Designing a minibinder for a Spirotrichea DIX domain-containing protein

The target is a DIX domain-containing protein from Spirotrichea, a group of ciliates. The sequence used here may be just one domain of it.

Target sequence: MSGSAFTLVFYYIPEDKDDLKIPNAYAIPKDVNEITLNDIESFFPFKEKFHFRFQFQHGDQVVWLDLNKKNVKVPQYKNKIIMKVSREVKKDLEKDLSSHSDHPDKATESLFNL

The binder is a helical protein of 92 residues.

Starting design: SLSRAEKKRIFMDLFLEAWAALVREPGATPVEIVRRFLARGGLSPEERKSLLEVYIILKSALIREQLARMSPGELREWVSQQADIFLDLEEQ

The site spans the target strands bearing Leu8, Phe10 and Ala25, neighbouring loops with Phe6, Ile22 and Lys80, and a helix bearing Asp105, Thr108, Leu111 and Phe112. None of these binders has been made or tested; all structures and outcomes are computed. Each mutant is built on the best design so far and compared with it. Changes are always to the binder, and target residues are identified as such.

The first mutant changes Leu52 to Arg in helix 3, where the leucine lies against target Ile22 and Phe112. Predicted binding stays about level, and the starting design is retained. Arginine keeps both contacts, reaches target Thr108 and hydrogen-bonds to the Ile22 backbone. Its long carbon stem probably stands in for leucine.

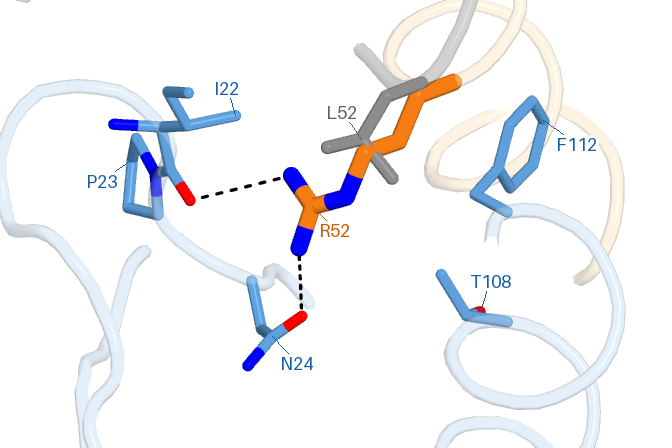
Leu52 to Arg near target Ile22, Thr108 and Phe112, with the old side chain gray, the new one orange and target residues blue. The close-ups each come from a single predicted structure, whose polar contacts are dashed; the discussion ignores those that don't recur across predictions.

Ser60 to Arg replaces a loop residue that only grazes target Ala27. This is predicted to make a much poorer binder and is dropped. The mutant cannot be placed reliably on the target, perhaps because there is too little room for arginine.

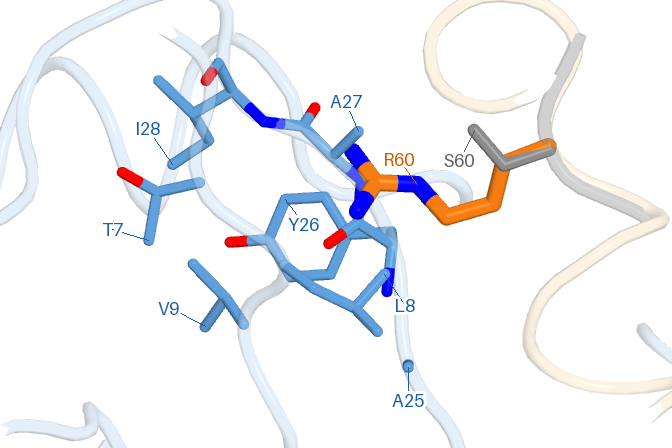
Ser60 to Arg, laid onto the earlier pose near target Ala25, Tyr26 and Ala27.

Next come Leu52 to Met, Trp78 to Phe and Leu89 to Val. The old residues touch target Ile22 and Phe112, Phe6, and Pro23, respectively. Together the changes loosen the modelled hold greatly, and none is kept. No dependable pose emerges, and their effects cannot be separated.

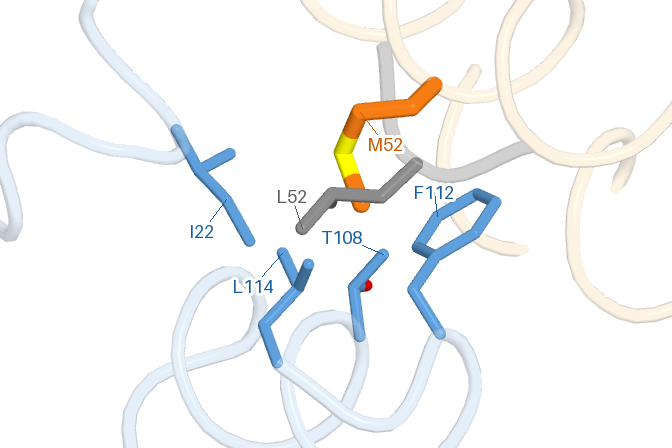
Leu52 to Met near target Ile22, Thr108 and Phe112.

Gln82 to Tyr alters a helix 5 residue that just brushes target Leu8. Predicted affinity is lost, so the change is set aside. The binder's placement is uncertain, leaving no contacts to explain why.

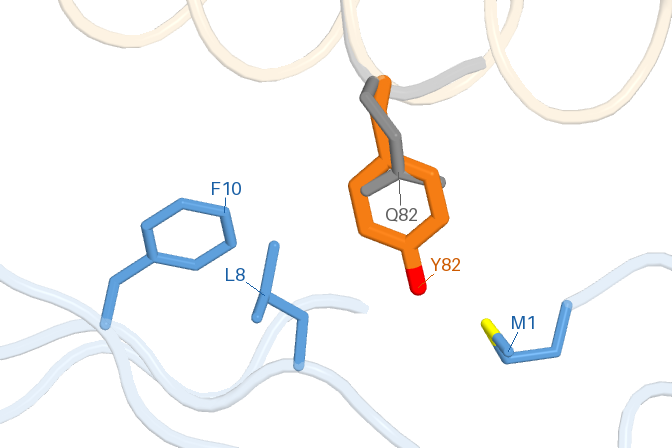
Gln82 to Tyr near target Leu8 and Phe10.

Another mutant combines Leu51 to Arg, Met70 to Leu and Trp78 to Arg. Leu51 rests on target Phe112, and the other two on target Phe6. Computed binding moves downward, and the set is discarded. There is no trustworthy pose, though putting charges at two hydrophobic contacts is a plausible cost.

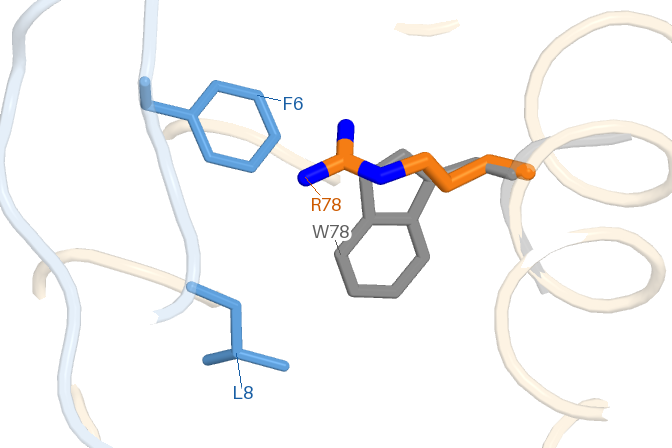
Trp78 to Arg, laid onto the earlier pose near target Phe6 and Leu8.

Glu53 to Trp, Lys59 to Tyr and Leu89 to Ile arrive together. Glu53 skims target Ile22, Lys59 forms a salt bridge with target Asp105, and Leu89 touches target Pro23. Predicted affinity worsens sharply, and the starting design stays. The pose is unresolved. Tyrosine cannot make that salt bridge, but any of the changes could be responsible.

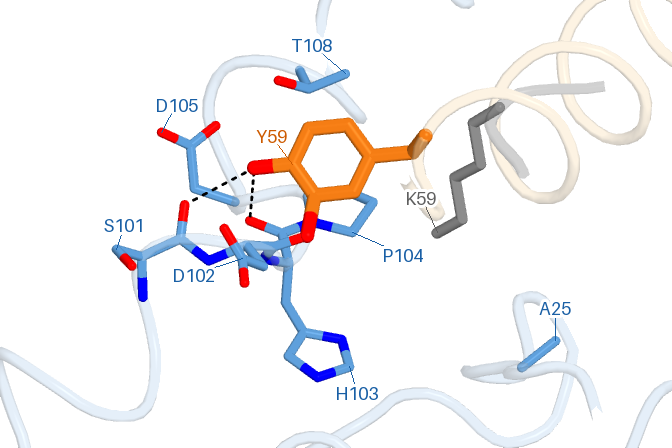
Lys59 to Tyr near target Pro104, Asp105 and Thr108.

The following mutant has Ile56 to Val, Lys59 to Arg and Glu90 to Asp. Ile56 meets target Asn24 and Ala25, Lys59 pairs with target Asp105, and Glu90 has no lasting partner. Predicted binding declines, and the trio is dropped. Although each change is conservative, the complex cannot be modelled with confidence.

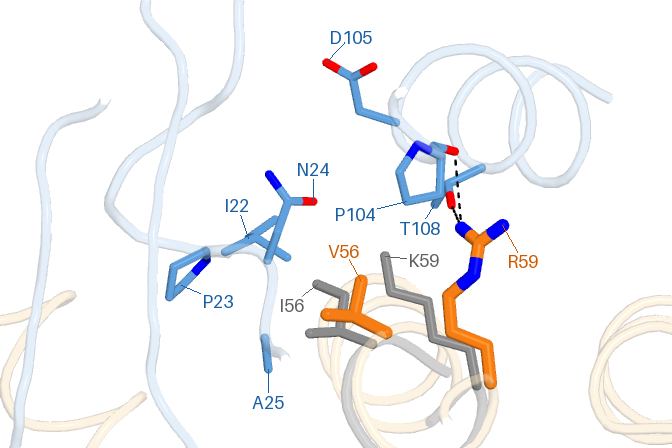
Lys59 to Arg and Ile56 to Val near target Asn24, Ala25 and Asp105.

Glu77 to Arg reverses a charge on helix 5 that has no steady contact with the target. The model makes this a poorer binder, and it is not kept. No reliable pose is found, so the cause remains open.

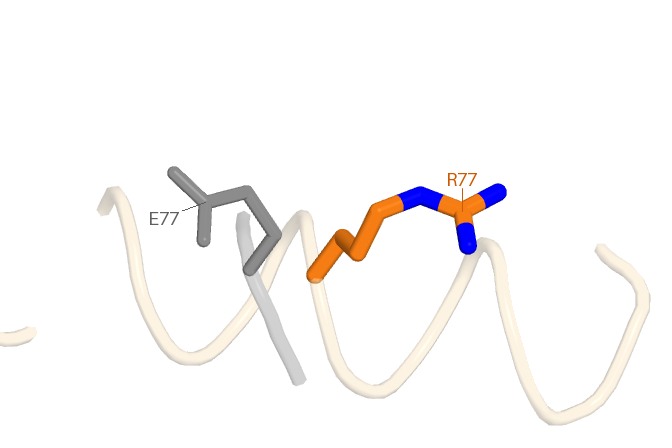
Glu77 to Arg, with no target residue close enough to draw.

Now Val31 to Glu, Lys59 to Arg and Ile85 to Phe are combined. Val31 touches target Leu111, Lys59 pairs with target Asp105, and Ile85 lies against target Phe10 and Lys80. The predicted hold tightens, and this becomes the best design so far. Glu31 still meets Leu111, while Arg59 keeps the salt bridge and adds a hydrogen bond to target Thr108. The broader Phe85 ring also reaches target Pro23 and Ile82. Either addition could help, but no change is isolated.

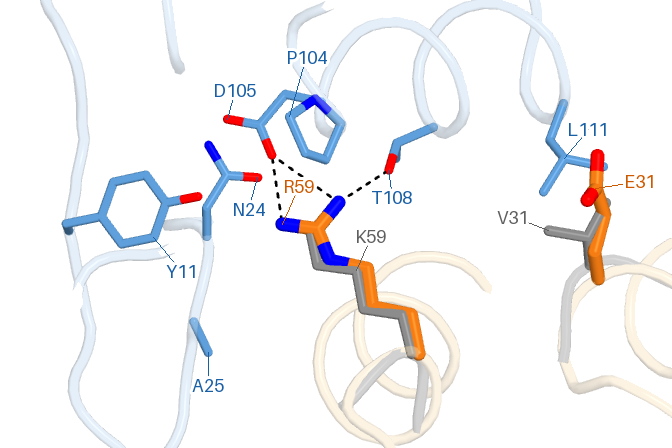
Lys59 to Arg and Val31 to Glu near target Asp105, Thr108 and Leu111.

Ile56 to Val is now made alone, at a residue touching target Pro23, Asn24 and Ala25. Predicted affinity falls, so isoleucine stays. Valine, one carbon smaller, no longer reaches Pro23, which suggests that the extra reach matters.

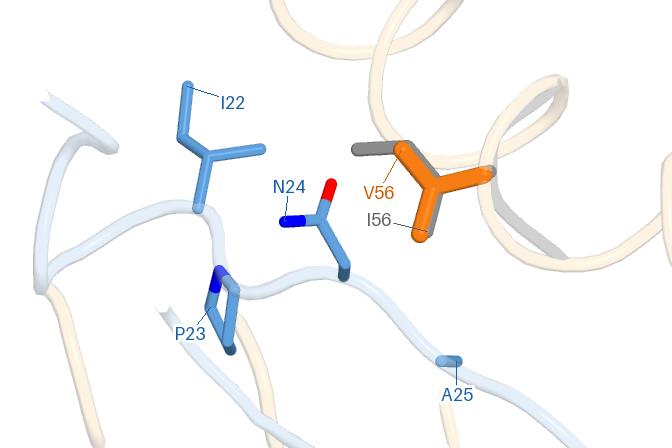
Ile56 to Val near target Pro23, Asn24 and Ala25.

Gln82 to Tyr returns on the current design, where the glutamine hydrogen-bonds to target Lys80. Modelled binding moves steeply upward, and the change is carried forward. The pose shifts, with the ring lying against target Leu8, Phe10 and Ala25 and the tyrosine hydrogen-bonding to the target's Pro23 backbone. Binder Leu62 also gains target Pro45 and Phe46. Tyrosine seems to suit a greasy patch with a polar edge. Since the same change hurt the starting design, its benefit apparently depends on one or more of Glu31, Arg59 and Phe85.

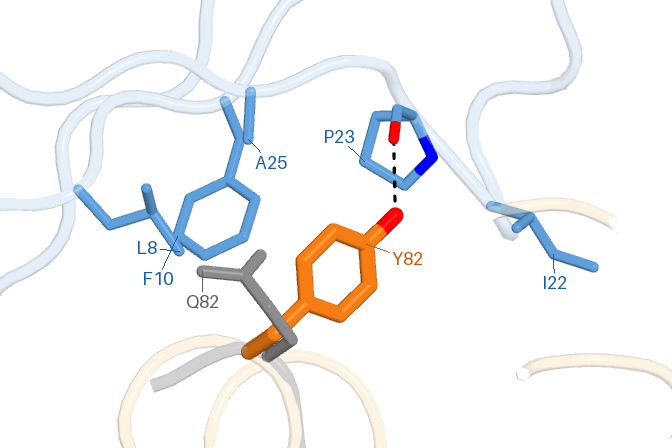
Gln82 to Tyr near target Leu8, Phe10, Pro23 and Ala25, with the old binder laid onto the new pose.

Glu31 to Ala, Tyr82 to Leu and Asp88 to Ala come next. Glu31 touches target Leu111, Tyr82 occupies the patch just described, and Asp88 forms a salt bridge with target Lys80. Predicted affinity worsens greatly, and all are rejected. In a shifted pose, Ala31 meets target Asp105, Leu82 touches only target Phe6 and Leu8, and Ala88 has no steady partner. The lost ring and salt bridge are both plausible causes.

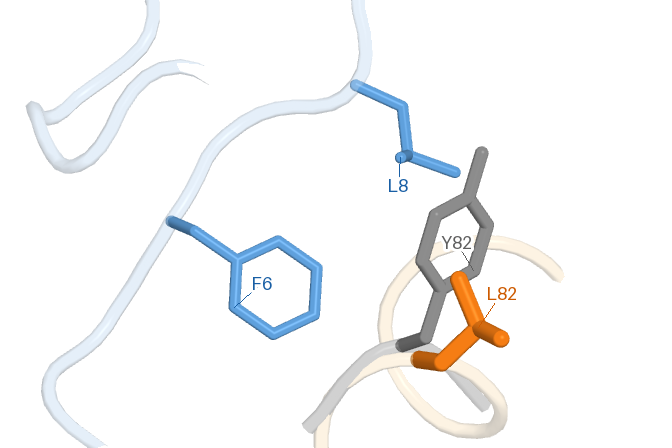
Tyr82 to Leu near target Phe6 and Leu8, with the old binder laid onto the new pose.

Leu89 to Glu puts a charge where leucine touches target Lys21. Predicted binding goes down, and the change is dropped. Glutamate forms a salt bridge with target Lys80, but the binder shifts, and its Glu31 and Tyr55 lose target Leu111. The new ion pair apparently does not repay the disruption elsewhere.

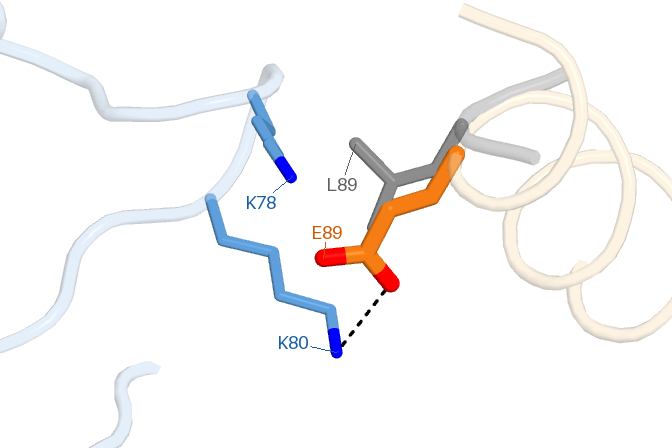
Leu89 to Glu near target Lys78 and Lys80, with the old binder laid onto the new pose.

Met70 to Gln changes a loop residue now in only faint contact with target Phe6. The result is predicted to be a far poorer binder, so methionine stays. No credible pose is obtained, and so slight a contact does not explain the loss.

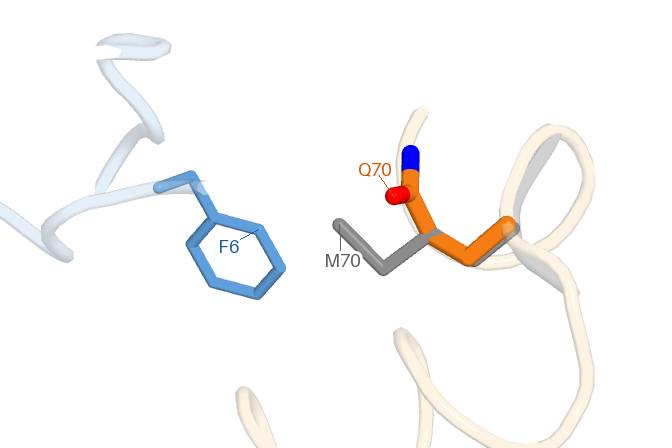
Met70 to Gln, laid onto the earlier pose near target Phe6.

Gln66 to Phe replaces a helix 4 residue that hydrogen-bonds to the backbone of target Ala25 and leans on target Tyr26. The computed hold loosens markedly, and the mutant is discarded. The pose shifts, and the ring meets target Phe6 instead. Phenylalanine's side chain cannot make that hydrogen bond, which probably helps position the binder.

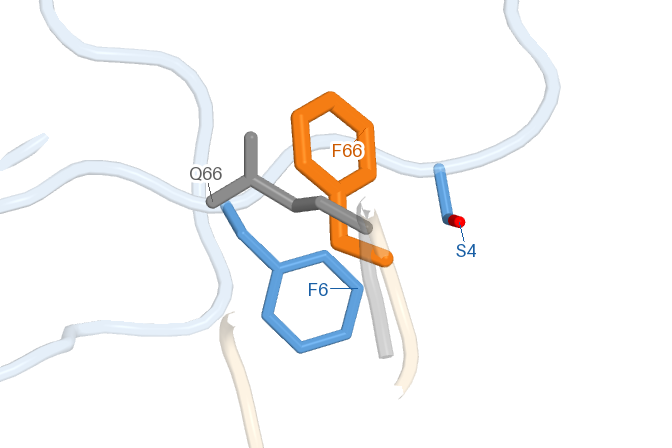
Gln66 to Phe near target Ser4 and Phe6, with the old binder laid onto the new pose.

Tyr55 to Phe removes the hydroxyl from a helix 3 residue touching target Thr108, Leu111 and Phe112. Predicted affinity is essentially neither gained nor lost, and tyrosine is retained. Phenylalanine loses Thr108 but keeps the other two, suggesting that the ring does most of the work.

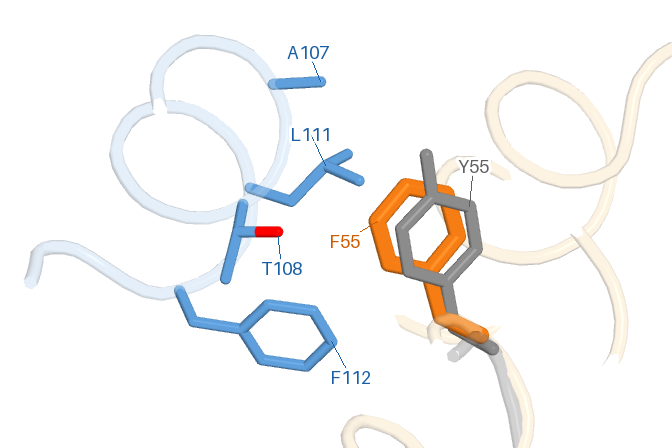
Tyr55 to Phe near target Thr108, Leu111 and Phe112.

Leu89 to Met revisits the residue beside target Lys21. Modelled binding moves upward, making this the best design so far. Methionine settles against target Tyr77 and Ile82, and binder Asp88 gains a backbone hydrogen bond to target Lys78. A flexible, unbranched, nonpolar chain likely fits these neighbours better than leucine or glutamate.

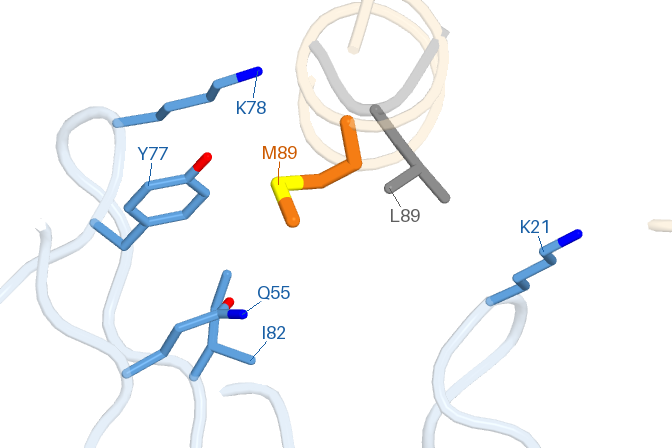
Leu89 to Met near target Lys21, Tyr77 and Ile82.

Arg48 to Phe, Glu53 to Met and Glu74 to Ile swap charges for hydrophobic groups. Arg48 grazes target Phe112 and Asn113, Glu53 grazes target Ile22, and Glu74 rests against target Phe6. Predicted affinity worsens substantially, and none is kept. Phe48 now lies against Phe112, and the other two keep their contacts, but binder Gln66 loses its hydrogen bond to target Ala25. That loss may contribute, though it cannot be traced to one change.

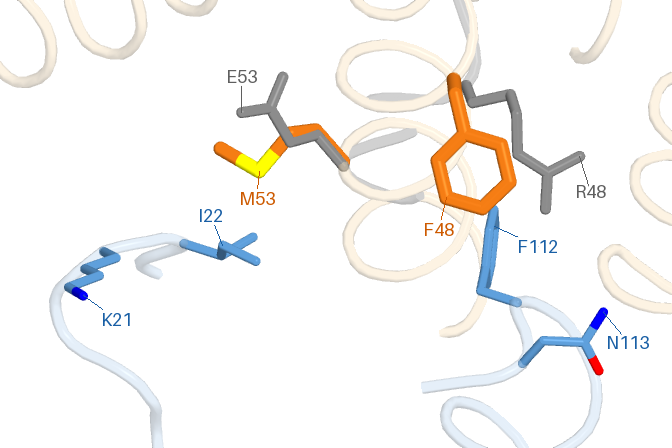
Arg48 to Phe and Glu53 to Met near target Ile22, Phe112 and Asn113.

Glu31 to Trp enlarges the helix 2 residue touching target Leu111. Predicted binding is about unchanged, so glutamate stays. Tryptophan also reaches target Phe112, but binder Arg35, Leu38 and Tyr55 lose Leu111, so gains and losses may cancel.

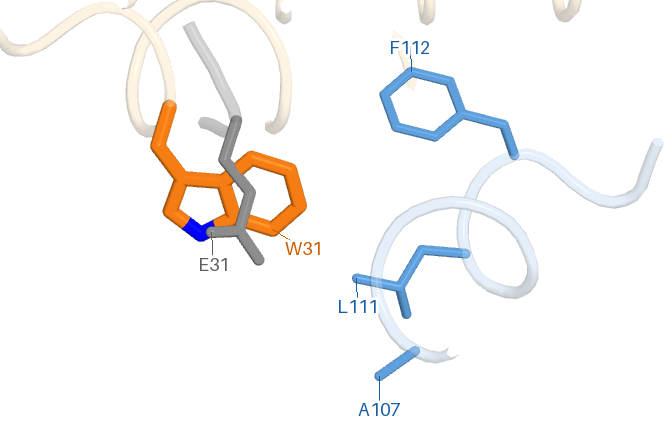
Glu31 to Trp near target Ala107, Leu111 and Phe112.

The best design overall carries Val31 to Glu, Lys59 to Arg, Gln82 to Tyr, Ile85 to Phe and Leu89 to Met. It is predicted to bind far better than the starting design, with a confidently modelled interface.

Final design: SLSRAEKKRIFMDLFLEAWAALVREPGATPEEIVRRFLARGGLSPEERKSLLEVYIILRSALIREQLARMSPGELREWVSQYADFFLDMEEQ

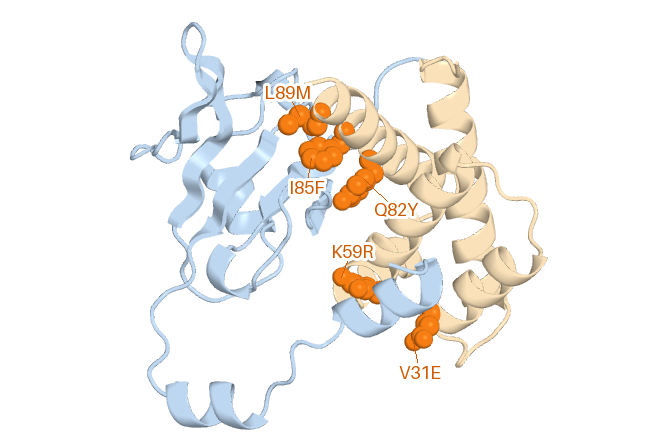
The final complex, with the target pale blue, the binder pale orange and side chains that differ from the start as orange spheres.

The predictions favor a binder that covers two hydrophobic regions. On the target's strands, helix 5 does best with Tyr82 against Leu8, Phe10 and Ala25, in a design that also has Glu31, Arg59 and Phe85. Flexible, nonpolar Met89 extends this surface to target Tyr77 and Ile82, while binder Trp78 covers target Phe6 and Leu8. Target Leu111 and Phe112 are covered by the binder's Val34, Leu38, Leu51, Leu52 and an aromatic ring at 55, with some latitude at 31 and 52. The preferred design also has polar anchors: Gln66 to the target's Ala25 backbone, Arg59 to target Thr108, and Asp88 to target Lys80.

The predictions argue against shortening Ile56, putting phenylalanine at 66 or glutamate at 89, and introducing arginine at 60 or 77 or glutamine at 70. They also disfavor making positions 48, 53 and 74 hydrophobic together. An added contact is best judged by what happens to the rest of the interface.